# Nanobody side chains at a chorismate lyase surface

The site on chorismate lyase from Neisseriales brings a helix, strands and loops together, mixing nonpolar side chains with charged ones and glycines. The chemical problem is to fit this uneven surface without burying polar groups that find no partner. All structures and binding outcomes here are computational predictions, and none comes from an assay.

Target sequence: MIAHTPWHPSPPRLPPALLACLTERGSLTEHLIATGHPFGVTVVMQGMAEVAADEAQWLGLPPGSPAYVRHVLLTLSDTPVVAARSVTPPDATFWREVLERGGRSLGFTLFGELDDLERSPLAYCRAGDDHPLVRLARDAAGLHTPLQHLPARRSRFLRDGAPLIVAEAFLPTLERFLLS

Starting nanobody: QVQLVESGGGSVQAGGSLRLSCVASGDISSIFSFGWFRQAPGKEREGVAALHVKFKTAYYADSVKGRFTVSLDNAKNTVYLQMNSLKPEDTALYYCAASDNADRFNVEPEYFAYWGQGTQVTVSA

Folding the sequences together gives this model.
Amino acid sequence: MIAHTPWHPSPPRLPPALLACLTERGSLTEHLIATGHPFGVTVVMQGMAEVAADEAQWLGLPPGSPAYVRHVLLTLSDTPVVAARSVTPPDATFWREVLERGGRSLGFTLFGELDDLERSPLAYCRAGDDHPLVRLARDAAGLHTPLQHLPARRSRFLRDGAPLIVAEAFLPTLERFLLS
Amino acid sequence: QVQLVESGGGSVQAGGSLRLSCVASGDISSIFSFGWFRQAPGKEREGVAALHVKFKTAYYADSVKGRFTVSLDNAKNTVYLQMNSLKPEDTALYYCAASDNADRFNVEPEYFAYWGQGTQVTVSA
Repeated sequence: MIAHTPWHPSPPRLPPALLACLTERGSLTEHLIATGHPFGVTVVMQGMAEVAADEAQWLGLPPGSPAYVRHVLLTLSDTPVVAARSVTPPDATFWREVLERGGRSLGFTLFGELDDLERSPLAYCRAGDDHPLVRLARDAAGLHTPLQHLPARRSRFLRDGAPLIVAEAFLPTLERFLLS
Repeated sequence: QVQLVESGGGSVQAGGSLRLSCVASGDISSIFSFGWFRQAPGKEREGVAALHVKFKTAYYADSVKGRFTVSLDNAKNTVYLQMNSLKPEDTALYYCAASDNADRFNVEPEYFAYWGQGTQVTVSA
């Protein structure tokens, strides 16, 4: 059993540029591309993995169940700036097909191509070292810091009752691209 | 299959302007970004500008920033490169390119699947 920081309806205190980015209700990808820096998506892992403790109920799954997971790093000028985790139940075939597209940004799909989506309000936290998002950031970016309270957000999308959780954690590298 | 046809090249004196056009046809719904590249004699092809189709965001190489503008007319499927304050070092064969790679937005040639034949730009001192 992994203890997690509770998700809150209000964002953490942040410098204005980071706060604007974290609270973006539209596409985070669009926000990053708008900086004018070269943008990239690096897929770290995609497939079946254990659902996180704070995800299970939201997905209608028992704790510890398998779920279909996509882990990516969003990059600006080849520098990782956001760690992202998408999670859906194994039987959510529509969402699995969306995630399996590989080369397509979820932002295009979620905010441009799909009709009939319901989205939960954004929820926020400062994710610690035991969170899947922080582990993804630490392992894949090659930046190892002893203490991590990364600003993070998540929401749940529903289509025909099938859930998808999308969560993002901001790496320390992000702020300098937003200020330049 | 996407086809790209450039036009608008020519000769101009330093300080002048030219506007390049690139008409895209075929399966253009699969395109995520357009790019302009150039190659001077004896040099490697270099990226000049890129435009993201969905977000309309542009990226420019430092050597052209503030002088060149990329834009897209969706109704005509035509990408433009407006080149102002031209310098002799801008002399090159200019290529339009298109990318079906959703994972990258940059000016690296290897991420562009479709290429035009090029249009020559010559800038006299």

Residues are numbered sequentially along each chain, not by an antibody scheme. Each design is built on and compared with the baseline, the best design so far. The first baseline is the starting nanobody, which has no reliably modelled binding position.

## 1. A58Q and D103M

For the A58Q/D103M variant, the interface is predicted to bind worse. These replacements enlarge a CDR2 side chain and remove a CDR3 charge. Neither this design nor the baseline docks reliably, so contacts offer no explanation.

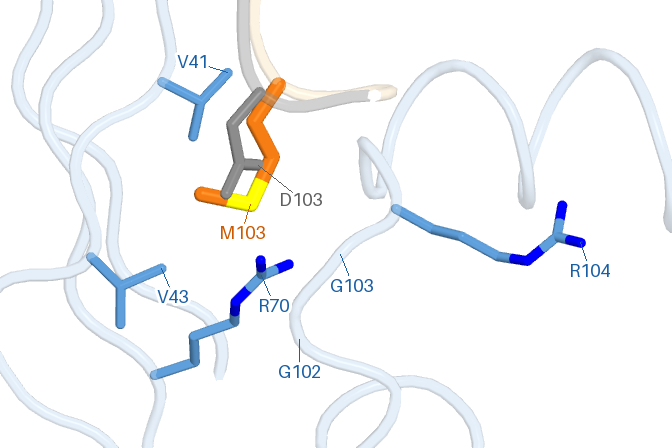
D103M near target Val41, Arg70 and Arg104, with the old side chain gray, the new one orange and target residues blue. Here and below, any dashes link polar atoms that lie close in one sampled model; a bond that most other predictions lack is treated as absent in the text.

## 2. F55H and A58H

The F55H/A58H variant, set against the baseline, is a weaker predicted binder. With these polar rings in CDR2, the nanobody's placement is still uncertain, and the starting sequence stays.

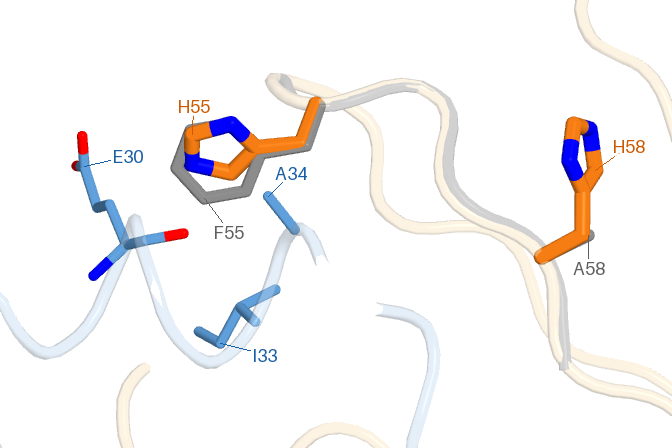
F55H and A58H near target Glu30, Ile33 and Ala34, with the old binder overlaid on the new pose.

## 3. A58P, A102G and R104H

As a result of A58P, A102G and R104H, predicted affinity is gained, and this design becomes the baseline. A defined binding position emerges. In CDR3, Gly102 forms a main-chain hydrogen bond with target Gly103, and His104 rests against target Gly40. Pro58 in CDR2 makes no consistent contact. Smaller CDR3 side chains may let the backbones approach, although no replacement is tested alone.

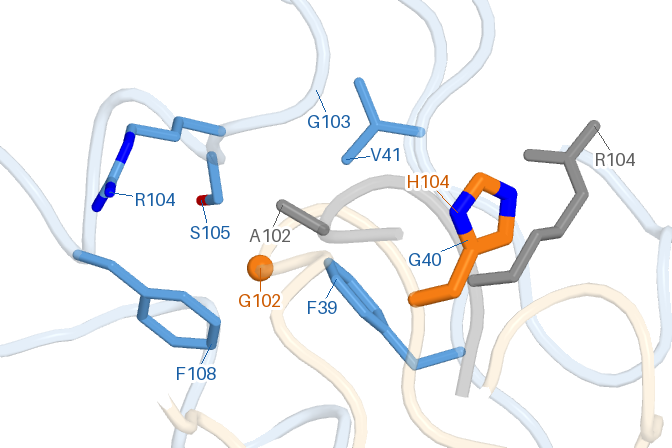
A102G and R104H beside target Gly40, Val41 and Gly103.

## 4. S30F and Y59L

The S30F/Y59L form is predicted to grip the target much more tightly and is carried forward. In CDR2, Tyr59 lies against target Pro38, whereas Leu59 contacts both His37 and Pro38, perhaps because a branched side chain fits that loop better. Binder position 30, in CDR1, has no persistent contact before or after. The gain comes despite binder Asp103 losing its hydrogen bond to the target Gly103 backbone.

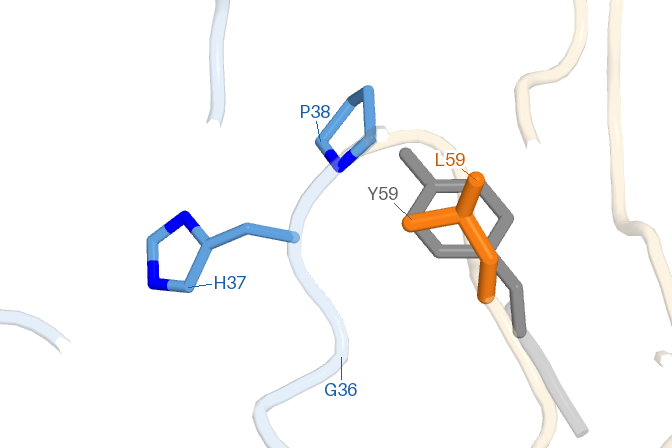
Y59L beside target Gly36, His37 and Pro38.

## 5. F32T and P58L

The complex bearing F32T and P58L is likely looser than the baseline. Phe32 in CDR1 packs against target Arg104 and Phe108, and the smaller Thr32 keeps neither contact. Binder residue 58 only grazes target Gly36 in both versions, so the missing aromatic surface is a plausible cause. The baseline stands.

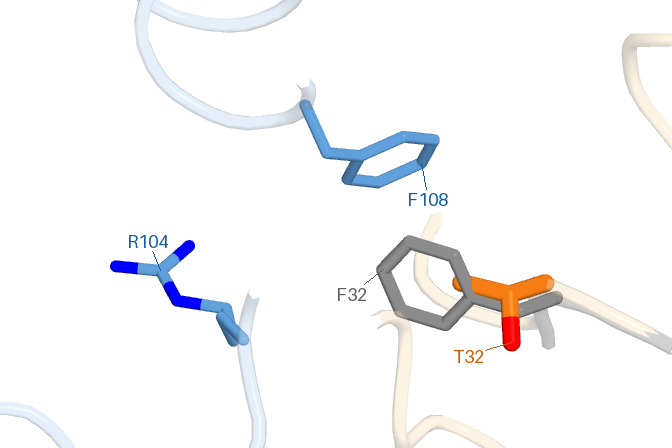
F32T near target Arg104 and Phe108.

## 6. L59F, G102K and F105L

For the L59F/G102K/F105L variant, the modelled interface binds far worse, and the nanobody sits differently. In the baseline, CDR3 Phe105 covers target Ile33 and bonds backbone to backbone with Phe39. Leu105 instead pairs with target Met48 and packs among Met48, Ala49, Glu50 and Pro66.

Binder Phe59 likewise leaves target His37 and Pro38 for Met48 and Pro66. Binder Gly102 only skims the target, whereas Lys102 packs and pairs backbones with target Glu50, but brings its positive charge near Arg135. The new contacts evidently do not make up for the old, and the design is set aside.

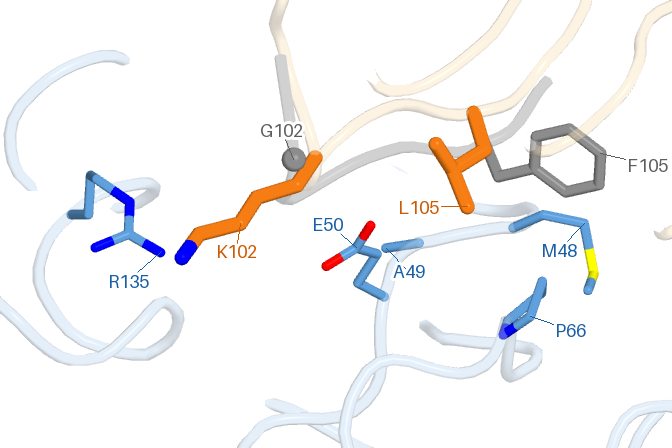
F105L and G102K near target Met48, Glu50, Pro66 and Arg135, with the old binder overlaid on the new pose.

## 7. L59Y and N106G

The L59Y/N106G variant is a weaker predicted binder than the baseline, which is retained. Restoring binder Tyr59 gives up target His37 and recovers the bond from binder Asp103 to target Gly103, reversing the exchange in design 4. CDR3 residue 106 merely brushes target Pro38 either way. Together, the two designs suggest that leucine suits position 59 better than tyrosine.

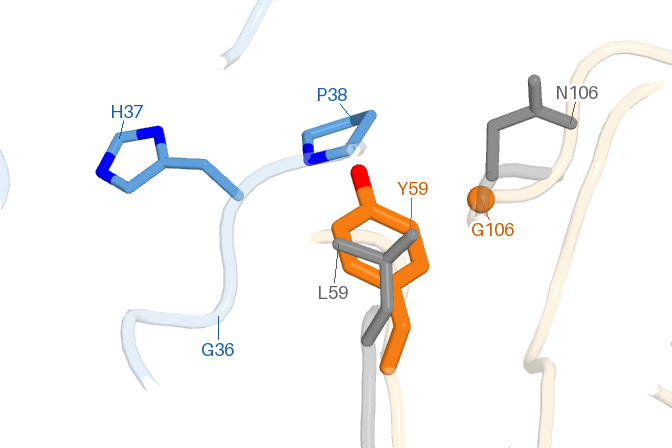
L59Y and N106G beside target His37 and Pro38.

## 8. H52F and N101D

With H52F and N101D, predicted affinity rises, making this design the baseline. His52 in CDR2 contacts target Ile33, while the more hydrophobic Phe52 spans Ile33 and Glu30. Nearby, binder Lys54 now packs against Glu30 and forms a salt bridge with it. In CDR3, Asp101 loses the faint contact of Asn101 with target Gly103.

Binder Phe32, Phe55 and Leu59 release target Phe108, Ile33 and His37, respectively. The new hold on the helix may outweigh those losses.

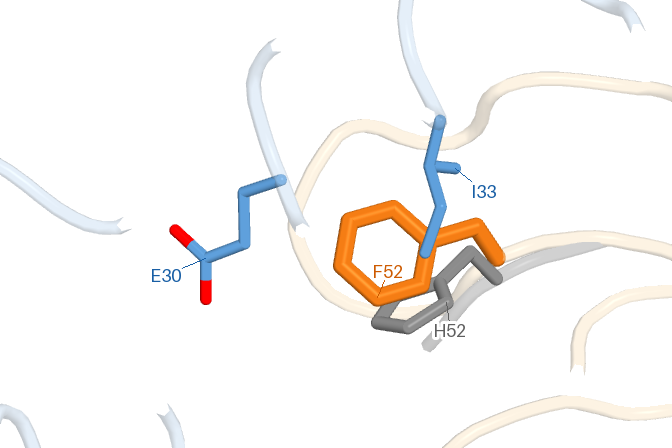
H52F beside target Glu30 and Ile33.

## 9. K54Y, D103Y and N106I

The K54Y/D103Y/N106I form is expected to grip far less tightly and is not kept. It no longer docks reliably. The replacements remove the charge that binder Lys54 offers target Glu30 and enlarge binder Asp103, which in the baseline packs on target Val41 and pairs with its backbone. Either could matter, while binder Asn106 is only marginally in contact.

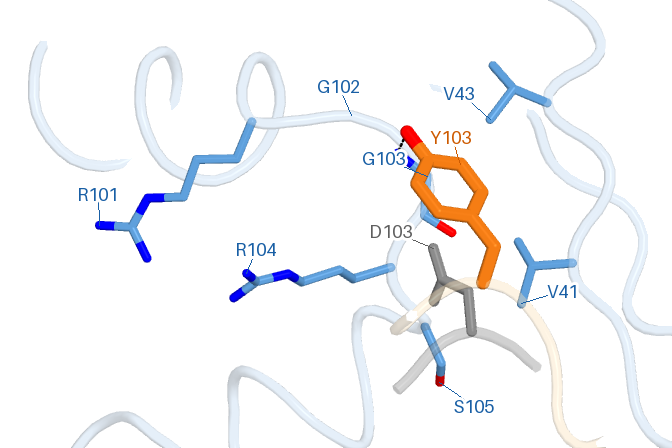
D103Y near target Val41, Val43 and Arg104.

## 10. T57V and N106T

The complex bearing T57V and N106T is likely no different in strength, so the baseline remains. CDR2 residue 57 only skirts target Ile33, Ala34 and Gly36, with or without its hydroxyl. Binder Thr106 keeps a light touch on target Phe39 but not Pro38. Binder Leu59 regains target His37 without evident benefit.

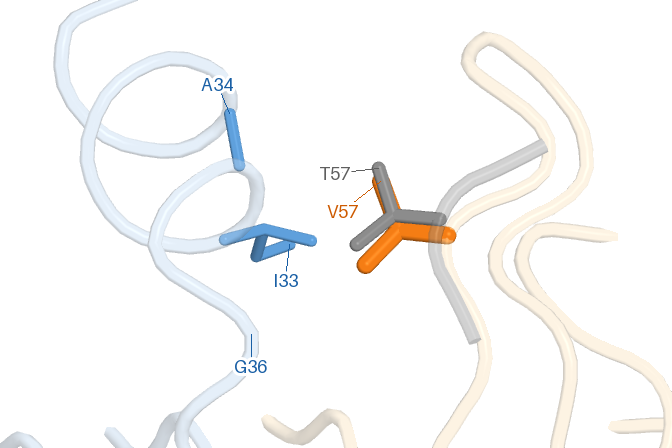
T57V near target Ile33, Ala34 and Gly36.

## 11. G102A and H104R

For the G102A/H104R variant, predicted binding is far worse, and these reversions are dropped. Binder Gly102 and His104 touch the target only lightly, whereas Ala102 packs against target Arg104, and binder Arg104 hydrogen-bonds to the target Val41 backbone. Binder Leu59 also reaches target His37. However, binder Phe52 and Lys54 lose target Glu30, including the salt bridge. Extra bulk in CDR3 may shift CDR2 on the helix.

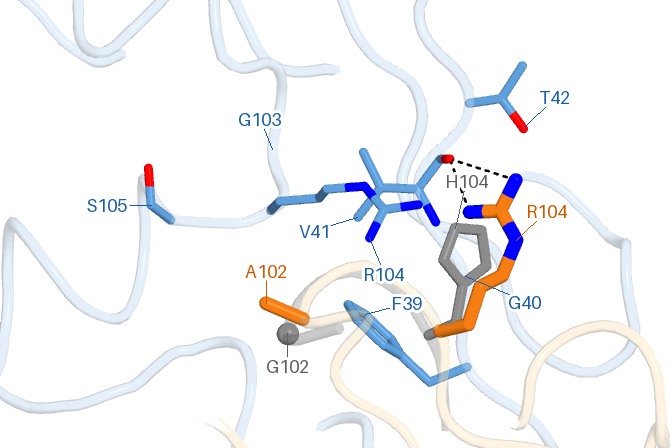
H104R and G102A near target Phe39, Val41 and Arg104.

## 12. P58V and F105Y

Set against the baseline, the P58V/F105Y variant is a much weaker predicted binder and is not adopted. Binder Tyr105 keeps the contacts of Phe105 and adds packing on target Phe39, while Val58 loses a slight contact with target Gly36. Binder Phe55 gains target Thr29 and Ile33, and binder His104 bonds to the target Val41 backbone. Yet binder Phe52 and Lys54 again lose target Glu30, suggesting that this attachment matters more than the additions.

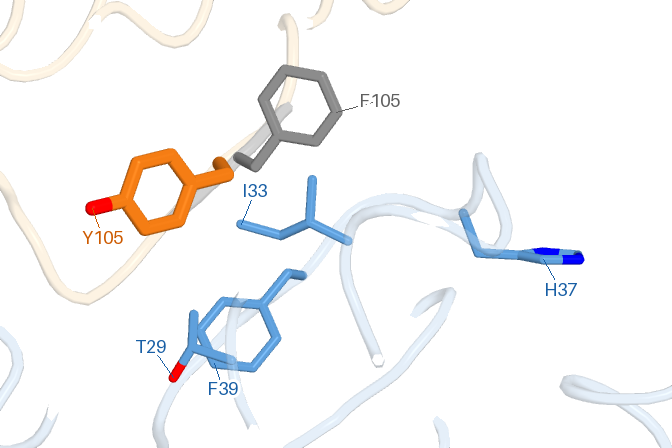
F105Y beside target Thr29, Ile33 and Phe39.

## 13. P58Y and D103Q

As a result of P58Y and D103Q, much predicted affinity is lost, and the baseline holds. No dependable placement remains to explain why. Binder Tyr58 replaces a rigid proline at the rim, and Gln103 puts a longer, neutral side chain at the position that meets target Val41.

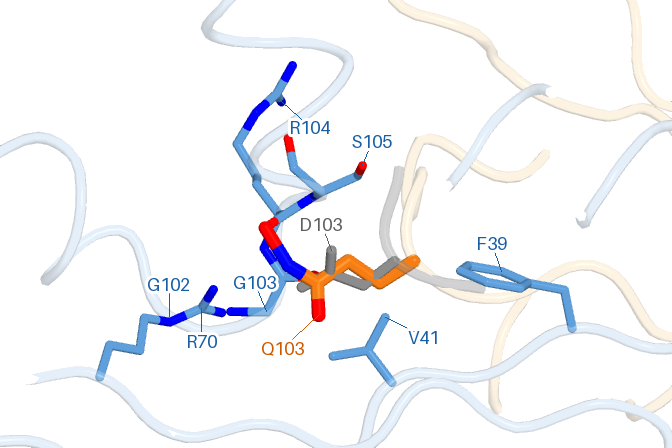
D103Q near target Phe39, Val41 and Arg70.

## 14. F55Y and F105W

The F55Y/F105W form is computed to grip much less tightly and is discarded. Binder Phe55 lies across target Glu30 and Ala34, but the more polar Tyr55 keeps only Glu30. Binder Trp105 preserves the Ile33 packing and Phe39 backbone bond, and binder Phe32 regains target Phe108. These modest changes do not account for so large a decline.

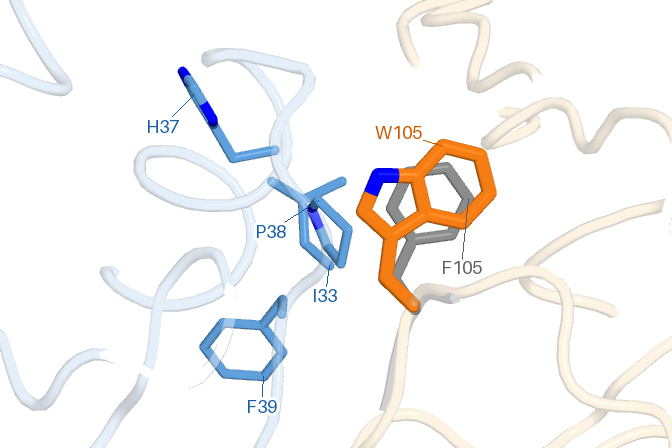
F105W beside target Ile33, His37 and Phe39.

## 15. L59T and D103N

The complex bearing L59T and D103N is likely far looser, leaving the baseline in place. Its arrangement cannot be modelled reliably. Binder Thr59 offers less nonpolar surface than the leucine that covers target Pro38. Binder Asn103 keeps the shape of aspartate without its charge, which hints that charge matters here, though the paired replacement prevents a firm conclusion.

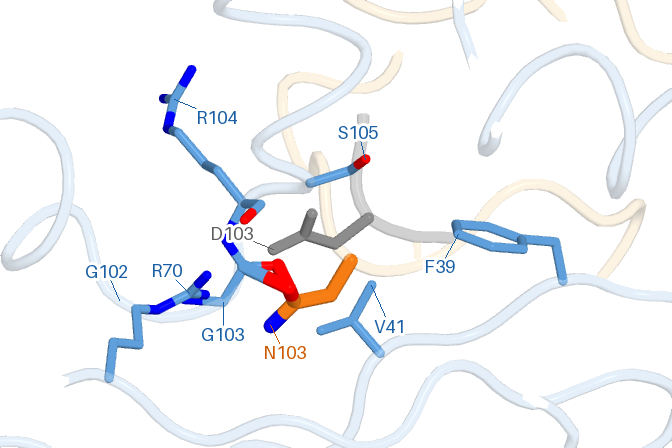
D103N near target Val41, Arg70 and Arg104.

## 16. F55L and F105I

For the F55L/F105I variant, the interface is predicted to bind far worse, with no trustworthy binding position. Both binder rings lie on the target helix in the baseline, Phe55 at Glu30 and Ala34, and Phe105 at Ile33. Smaller aliphatic side chains may cover it poorly, so hydrophobicity alone seems insufficient.

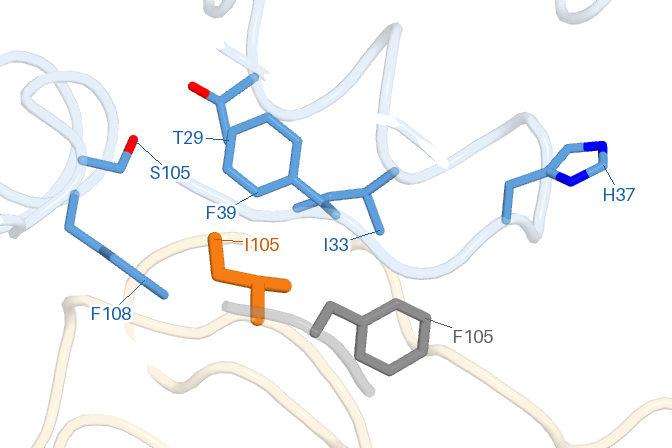
F105I near target Thr29, Ile33 and Phe39.

## What the predictions favor

Design 8 is the best overall, with a confidently modelled interface and far stronger predicted binding than the start. It carries S30F, H52F, A58P, Y59L, N101D, A102G and R104H.

Final sequence: QVQLVESGGGSVQAGGSLRLSCVASGDISFIFSFGWFRQAPGKEREGVAALFVKFKTPLYADSVKGRFTVSLDNAKNTVYLQMNSLKPEDTALYYCAASDDGDHFNVEPEYFAYWGQGTQVTVSA

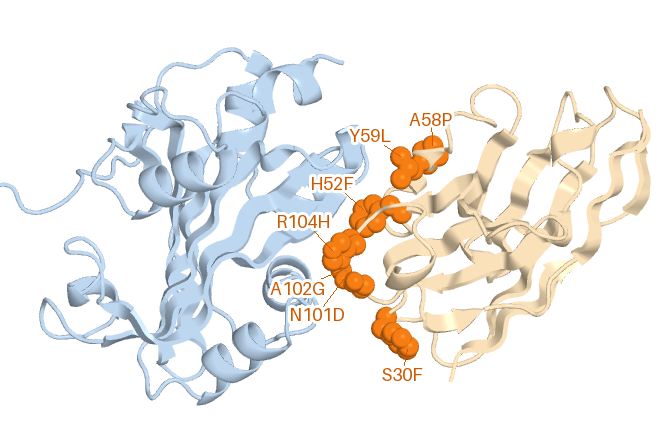
The final complex, with the target pale blue, the binder pale orange and side chains that differ from the start as orange spheres.

The predictions favor aromatic cover on the target helix. Binder Phe32, Phe52 and Phe105 gather around target Ile33, while Phe55 covers Glu30 and Ala34. Binder Lys54 supplies a positive partner for Glu30, and Leu59 a branched nonpolar surface for target Pro38. In CDR3, Asp103 and Phe105 pair their backbones with target Val41 and Phe39, with glycine and histidine preferred at binder positions 102 and 104. Binder positions 57 and 106 are peripheral and tolerate the conservative replacements tried together.

Because replacements come in combinations, preferences at single positions remain inferences. The predictions argue against replacing binder Asp103, exchanging Phe55 or Phe105 even for other aromatics, enlarging Gly102, and accepting new contacts at the cost of the hold on target Glu30.